Scientist: The target is a polyketide cyclase from Mycobacterium: MRPASAAAQARTGATPDTVYALLCDASSWPTWIDVDSVNLEAEGRDGGESVGAVRVFRFRRLGLKFTTRERIVELAPSRRFGYELVSGLPLPDYRAVVDLAPSAEGGTVINWSGSWLPKPGTGFLTELAIARLYRQFSQGLARKAAGL

The starting minibinder is: MIIDFDELLRFLDFIAKEYEEDGKDPDVIDKILDLFFFILRVYNNNKEKNTIDFDEFLKKGGKKDEEYFKFFKELLKKFDDKDFDEFEQ

Here is the predicted structure of the unmutated complex.
């Protein structure tokens, strides 16, 4: 079975430190993506939102409520935020990474990417859906960071 | 109309691919993705049963989304015909 994948890129004038701080602040996420809430359900190994932490995302599409859980699996300060899906969507082995690189003109290049093992015959649909979400996420993060 | 979830998801995959490659109707892609999320919600809540009564499913949608549900009903009519080649018109 071939893994599916998606990626999106956005640019911001904000520093990698500023962008990274937003990624690591679950309560900030509703201010830059279209979700109702993001709450810490379980603390990570070093407390708070460290590696191992589990976040609960609650959002709506066309009036229906969705709940997903994601676990933080990799943190490299100001360079990388990595997570995996725990529950809430049928995307087996879903793993994603937000990579932050300083740009030559100052600011940050945000690379949001991920991979998963889709149900047979649904790869294109899931790639399209996730790529659109990553575009929205990366653009929202870039915009929010710039306004700080 | 009683619909197999796996068949419906494969149908949506096919339709999304056709519309994306055509490039003519970007709003259709958004509607297909909205329907995909609706189906995922139902699928996750009814994992013991791999089917759904889609008429009841569509009735739960709000008035504000009537245009989306009109589109969904049209797509489901084509799916009920079980002729995927008709979607290439």
């Amino acid at each position: 079975m071939r893994p599916a994948s998606a990626a999106a890129q956005a640019r911001t004038g904000a520093t990698p430190d500023t962008v990274y701080a937003l990624l690591c602040d679950a309560s900030s996420w509703p201010t830059w993506i279209d979700v109702d809430s993001v709450n810490l359900e379980a603390e990570g190994r070093d407390g708070g939102e460290s590696v191992g932490a589990v976040r609960v995302f609650r959002f709506r599409r066309l009036g229906l409520k969705f709940t997903t859980r994601e676990r933080i699996v990799e943190l490299a300060p100001s360079r990388r935020f990595g997570y995996e899906l725990v529950s809430g969507l049928p995307l087996p082995d879903y793993r994603a990474v937000v990579d932050l690189a300083p740009s030559a003109e100052g600011g940050t290049v945000i690379n949001w990417s991920g991979s998963w093992l889709p149900k047979p015959g649904t790869g294109f649909l899931t790639e399209l859906a996730i790529a659109r979400l990553y575009r929205q996420f990366s653009q929202g993060l870039a915009r929010k960071a710039a306004g700080l | 109309m009683i619909i197999d979830f796996d068949e419906l998801l494969r149908f949506l995959d096919f339709i999304a691919k056709e519309y994306e490659e055509d490039g003519k109707d970007p709003d259709v892609i958004d509607k297909i993705l909205d329907l995909f999320f609706f189906i995922l919600r139902v699928y996750n809540n009814n994992k013991e049963k791999n089917t759904i009564d889609f008429d009841e499913f569509l009735k739960k949608g709000g008035k504000k989304d009537e245009e989306y549900f009109k589109f969904f009903k049209e797509l489901l009519k084509k799916f009920d015909d079980k002729d995927f080649d008709e979607f290439e018109q």

Colleague: All structures and changes in binding here are computed, not measured.

Scientist: The first candidate swaps binder Arg41 to Leu. The arginine lies against the target's Lys65 and Phe66, hydrogen bonding to the Lys65 backbone. How does it fare?

Colleague: It ranks better and becomes the template, the design that further swaps build on. Leucine touches the target's Phe59, Phe66 and Leu89, a greasy patch that probably suits it more than a charged residue.

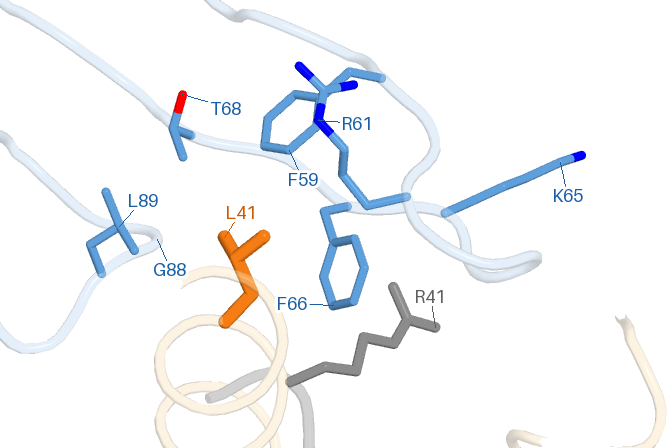
Arg41 to Leu near target Phe59, Phe66 and Leu89, with the old side chain gray, the new orange and target residues blue. Each close-up shows one of several predicted models, with close polar atoms joined by dashes; some don't hold up in repeat predictions, and the text doesn't count them.

Scientist: What about Asp30 to Asn? The aspartate forms a salt bridge with target Arg132.

Colleague: It ranks about level, so the template stays. Asparagine still hydrogen bonds to Arg132, which may compensate for the lost charge.

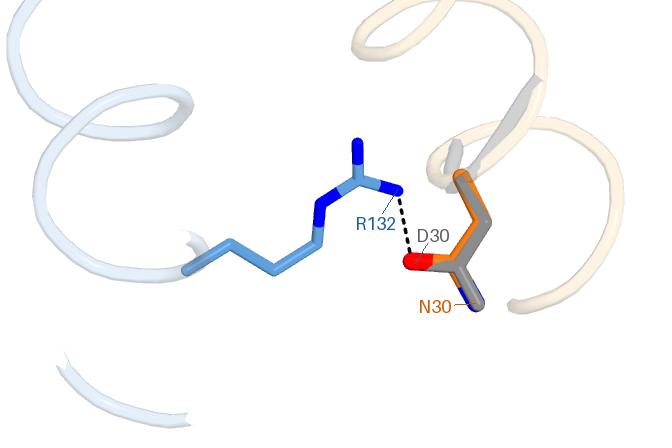
Asp30 to Asn beside target Arg132.

Scientist: And Asp30 to Asn with Tyr68 to Lys? That tyrosine, in the binder's fourth helix, rests on target Leu62.

Colleague: Again the ranking hardly moves, and neither swap is kept. Lysine only grazes Leu62, so that contact seems dispensable.

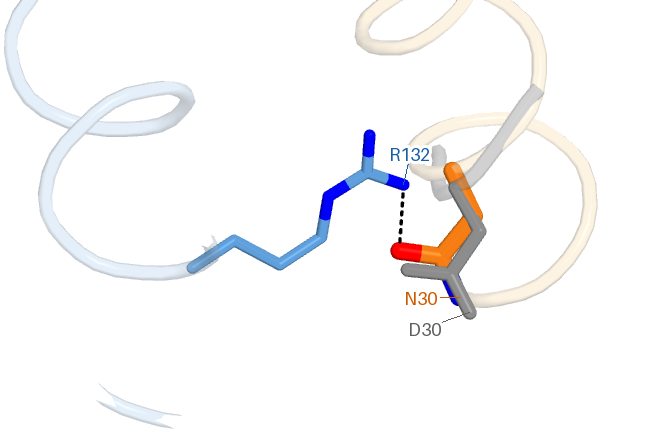
Asp30 to Asn beside target Arg132.

Scientist: Next come Ala16 to Tyr and Leu33 to Ala. Ala16 touches Leu125 on a target helix, while Leu33 meets Leu125, Leu128, Ala129 and Arg132.

Colleague: The pair outperforms the template in silico and replaces it. Tyr16 covers the target's Phe124 and Leu128, and Ala33 retains Leu128 and Arg132. Moving bulk to the binder's first helix may improve the fit, but neither swap is tested alone.

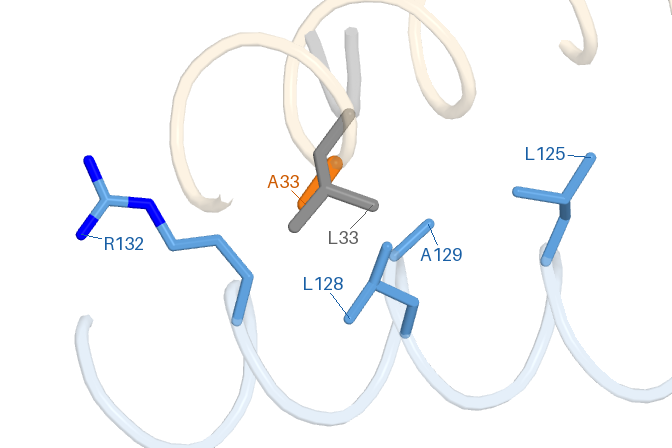
Leu33 to Ala facing target Leu125, Leu128, Ala129 and Arg132.

Scientist: What happens with Asn44 to Gly? The asparagine sits against the target loop of Gly88, Leu89 and Pro90.

Colleague: That ranks worse. Glycine scarcely reaches the loop, and its flexibility may also loosen the binder's second helix.

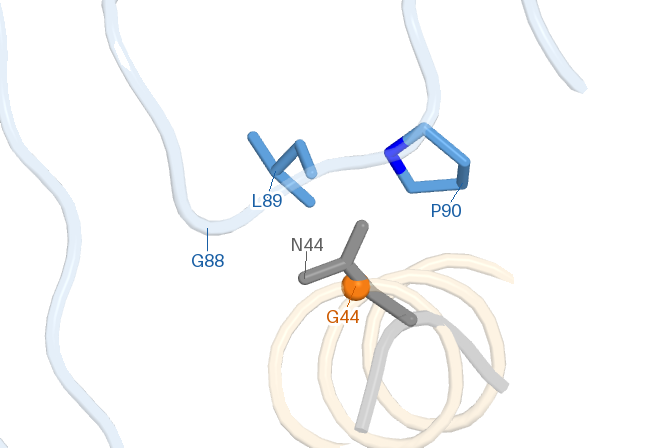
Asn44 to Gly by target Gly88, Leu89 and Pro90.

Scientist: Suppose Asp30 to Asn, beside target Arg132 and Arg135, comes with Phe38 to Thr. The ring contacts the target's Arg61, Leu62, Leu64 and Phe66.

Colleague: It scores below the template. Asn30 hydrogen bonds to both arginines in place of salt bridges. Thr38 hydrogen bonds to Arg61 and touches Leu62, but loses Leu64 and Phe66. I suspect the missing ring, since Asp30 to Asn is neutral on the earlier template.

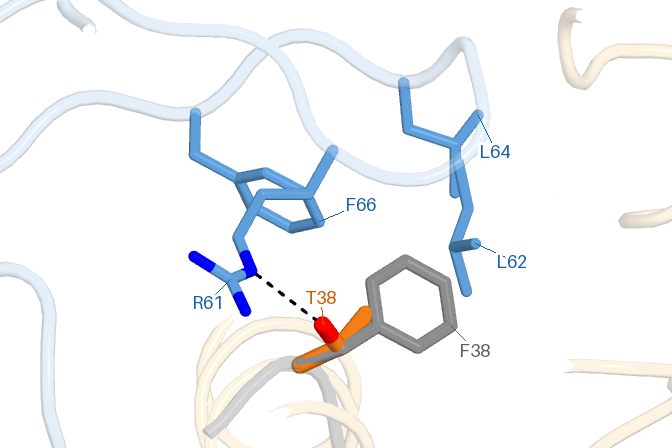
Phe38 to Thr near target Arg61, Leu62, Leu64 and Phe66.

Scientist: Now take Asp34 to Ala, Phe37 to Leu and Leu40 to Met. On the target, Asp34 pairs with Arg132, Phe37 touches Leu89 and Leu133, and Leu40 meets Pro90 and Thr126.

Colleague: Together they are predicted to stabilize the complex, making this the template. Ala34 still touches Arg132, Leu37 keeps Leu89, and Met40 has leucine's partners. Elsewhere, binder Phe36 gains target Ala129 and binder Tyr68 hydrogen bonds to Arg132. The helix may settle more snugly, though no single swap can take the credit.

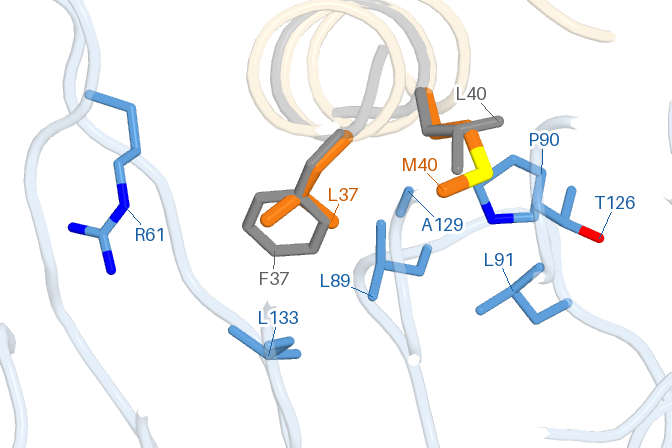
Leu40 to Met and Phe37 to Leu near target Leu89, Pro90, Thr126 and Leu133.

Scientist: How about Gly61 to Ala, in a binder loop with no lasting target contact?

Colleague: It underperforms in silico. Alanine makes no lasting contact either, so the contacts don't explain it. Perhaps the loop needs glycine's backbone freedom.

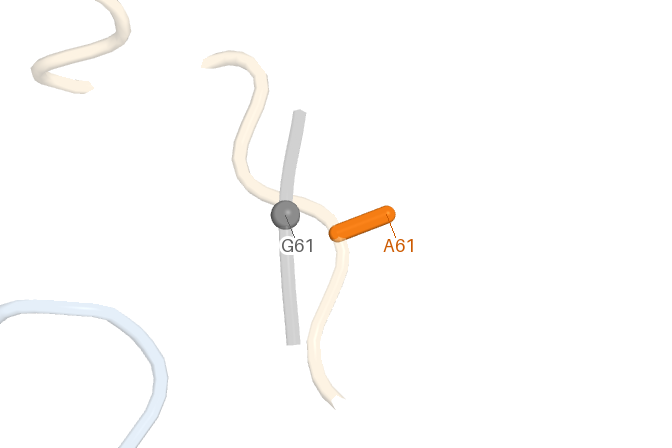
Gly61 to Ala, with no target residue close enough to draw.

Scientist: Then Phe36 to Arg with Lys60 to Asp? Phe36 lies on the target's Thr122, Leu125, Thr126 and Ala129, and Lys60 on its Gly63 and Leu64.

Colleague: This candidate ranks far worse. Arg36 hydrogen bonds to Thr126 but loses Thr122, and Asp60 hardly reaches the target. Charge on a largely nonpolar surface could be costly, although either swap may contribute.

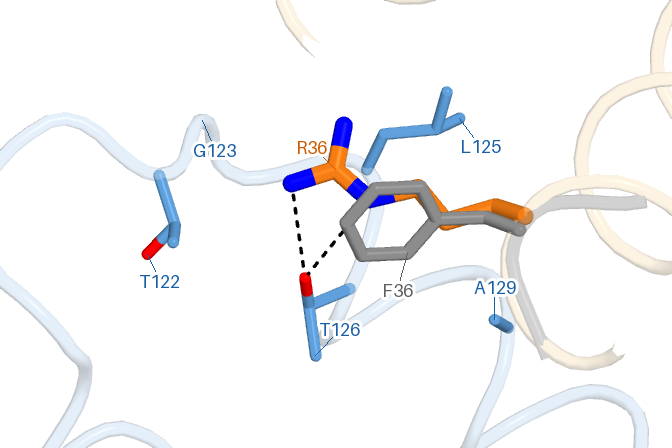
Phe36 to Arg against target Thr122, Leu125, Thr126 and Ala129.

Scientist: What if Phe38 to Thr, Asn44 to Gly and Gly61 to Ala are combined? The first two old residues cover the target patches around Leu64 and Pro90; the third has no steady partner.

Colleague: The trio scores far below the template. Thr38 keeps only the target's Leu62 and Phe66, and Gly44 nearly leaves its loop. Ala61 picks up Leu62, apparently too little to offset thinner packing at two sites.

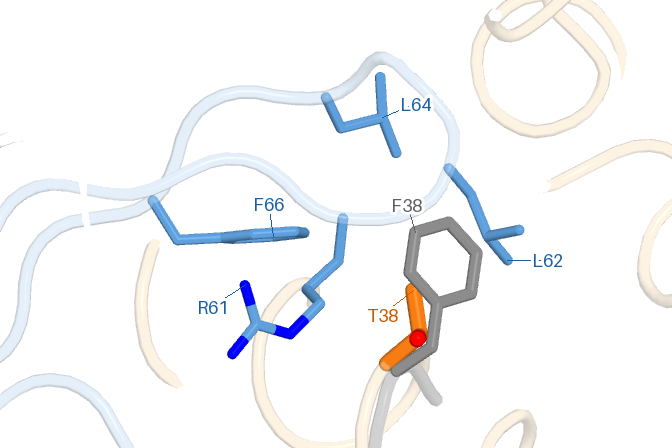
Phe38 to Thr near target Arg61, Leu62, Leu64 and Phe66.

Scientist: And Tyr16 to Val with Asn44 to Leu? Tyr16 covers the target's Phe124 and Leu128, and Asn44 its Gly88 to Pro90 loop.

Colleague: They are predicted to destabilize the complex greatly. Val16 keeps both partners and adds Leu125, while Leu44 loses Pro90. That loss or the missing aromatic ring might be responsible.

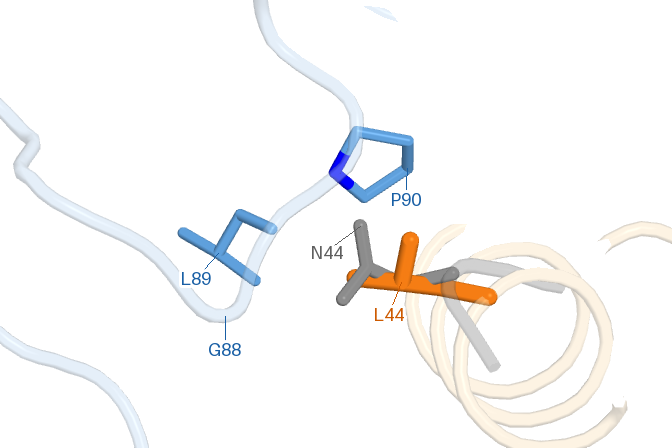
Asn44 to Leu by target Gly88, Leu89 and Pro90.

Scientist: Ile29 touches just Leu128 on the target. What does Ile29 to Gly do?

Colleague: It ranks far worse. Glycine barely meets Leu128, and binder Phe5, Leu9 and Met40 lose contacts too. Isoleucine may both pack on the target and steady its own helix.

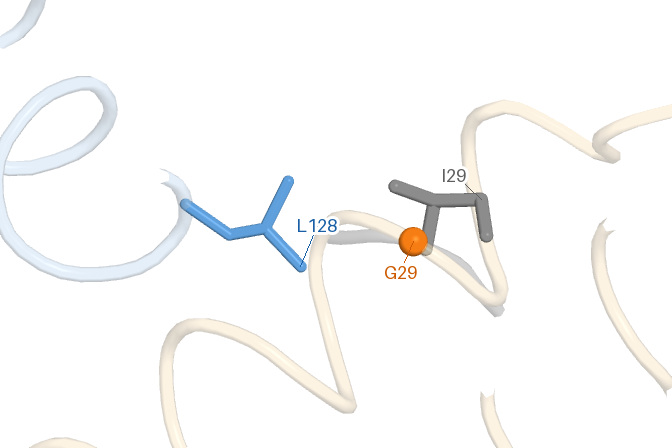
Ile29 to Gly beside target Leu128.

Scientist: Consider Phe5 to His, Ile29 to Met and Phe36 to Tyr. Phe5 touches the target's Lys119 and Thr122, Ile29 its Leu128, and Phe36 its helix from Thr122 to Ala129.

Colleague: These underperform badly in silico. His5 has no stable contact, Met29 only brushes Leu128, and Tyr36 loses Thr122. Fit along this helix seems to suffer, with the blame undivided.

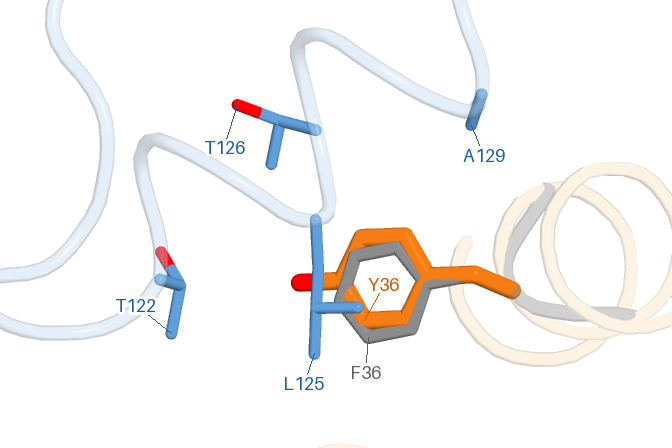
Phe36 to Tyr against target Thr122, Leu125, Thr126 and Ala129.

Scientist: What of Phe36 to Glu, Met40 to Leu and Phe69 to Asn? Phe36 lies along that same helix, Met40 on target Pro90 and Thr126, and Phe69 on target Leu62.

Colleague: The result is far below the template. Glu36 retains only Leu125 and Asn69 nearly loses Leu62, while Leu40 keeps both partners. Trading two rings for polar groups is the likelier cause.

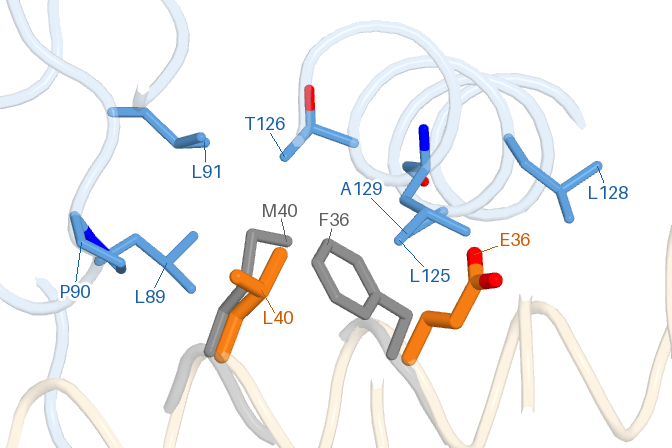
Met40 to Leu and Phe36 to Glu near target Pro90, Leu125 and Thr126.

Scientist: How do Leu41 to Val and Asn50 to Met fare? Leu41 fills the target's Phe59, Phe66 and Leu89 patch, and Asn50 just skims its Lys119.

Colleague: They rank far worse, and the prediction finds no reliable placement for the binder. Valine is shorter and less suited to helices, but there are no trustworthy contacts to support that explanation.

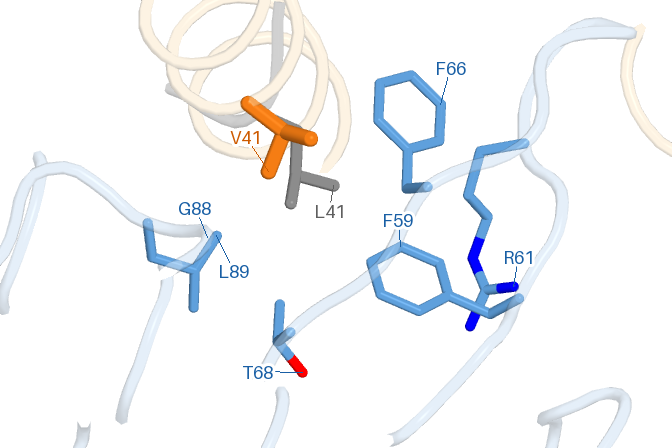
Leu41 to Val near target Phe59, Phe66 and Leu89.

Scientist: And Phe38 to Thr alone, replacing the ring that meets target Arg61, Leu62, Leu64 and Phe66?

Colleague: It scores far below the template. Threonine holds only Leu62. With the swap isolated, the loss of broad nonpolar coverage is a likely reason.

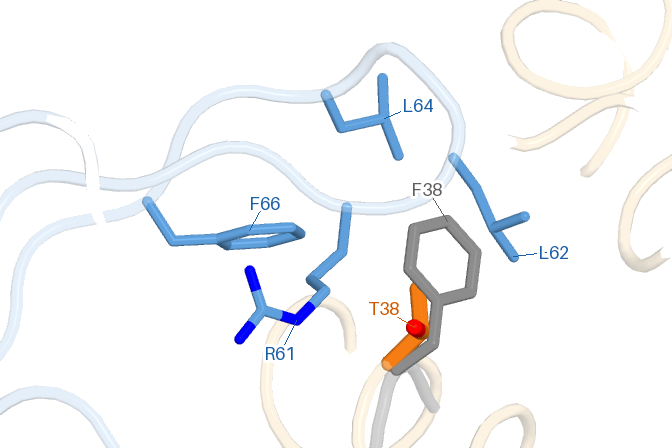
Phe38 to Thr near target Arg61, Leu62, Leu64 and Phe66.

Scientist: What about Phe38 to Ile at that site, with Asn44 to Ala at the target's Pro90 loop, and Asp80 to Glu, where there is no steady contact?

Colleague: A large destabilization is predicted. Ile38 misses the target's Leu64 and Phe66, Ala44 misses Pro90, and Glu80 still has no partner. Being hydrophobic may not suffice at position 38, though the other swaps cloud this.

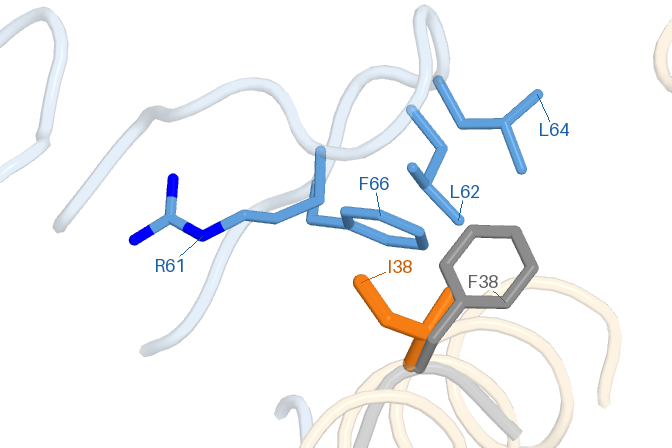
Phe38 to Ile near target Arg61, Leu62, Leu64 and Phe66.

Scientist: Take Leu9 to Val, Phe36 to Gly and Leu41 to Ala. Leu9 touches the target's Gly121 and Thr122, Phe36 the helix around Leu125, and Leu41 the Phe59 patch.

Colleague: The candidate ranks worse. Val9 shifts to the target's Thr122 and Phe124, Gly36 barely makes contact, and Ala41 keeps only Phe66. Lost packing probably hurts, but the contacts don't explain why the drop is smaller than in the other Phe36 candidates.

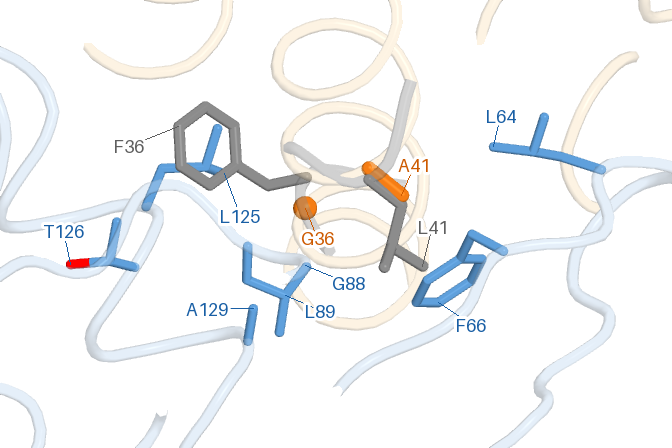
Leu41 to Ala and Phe36 to Gly near target Phe66, Leu89, Leu125 and Ala129.

Scientist: Which design is best overall?

Colleague: The template carrying Arg41 to Leu, Ala16 to Tyr, Leu33 to Ala, Asp34 to Ala, Phe37 to Leu and Leu40 to Met. It ranks far better than the start, with a confidently predicted interface: MIIDFDELLRFLDFIYKEYEEDGKDPDVIDKIAALFLFIMLVYNNNKEKNTIDFDEFLKKGGKKDEEYFKFFKELLKKFDDKDFDEFEQ

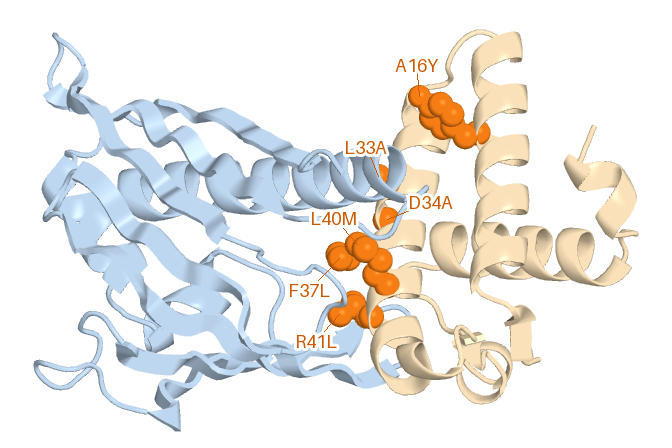
The whole final complex, with the target pale blue, the binder pale orange and side chains that differ from the start as orange spheres.

Scientist: So what does this target want from a binder?

Colleague: The predictions favor mostly nonpolar packing, led by the binder's second helix. Single swaps support leucine at 41 against target Phe59, Phe66 and Leu89, phenylalanine at 38 across target Arg61, Leu62, Leu64 and Phe66, isoleucine at 29 on target Leu128, and asparagine at 44 on the target's Pro90 loop.

Grouped swaps suggest keeping Phe36 and Tyr16 against the target helix, small alanines at 33 and 34, and Leu37 and Met40 by target Leu89 and Pro90. Facing target Arg132, position 30 accepts aspartate or asparagine, at least on an early template.

The predictions disfavor glycine at helical contact positions, shrinking Phe38, charge on the greasy patches, and alanine in place of the binder's loop Gly61.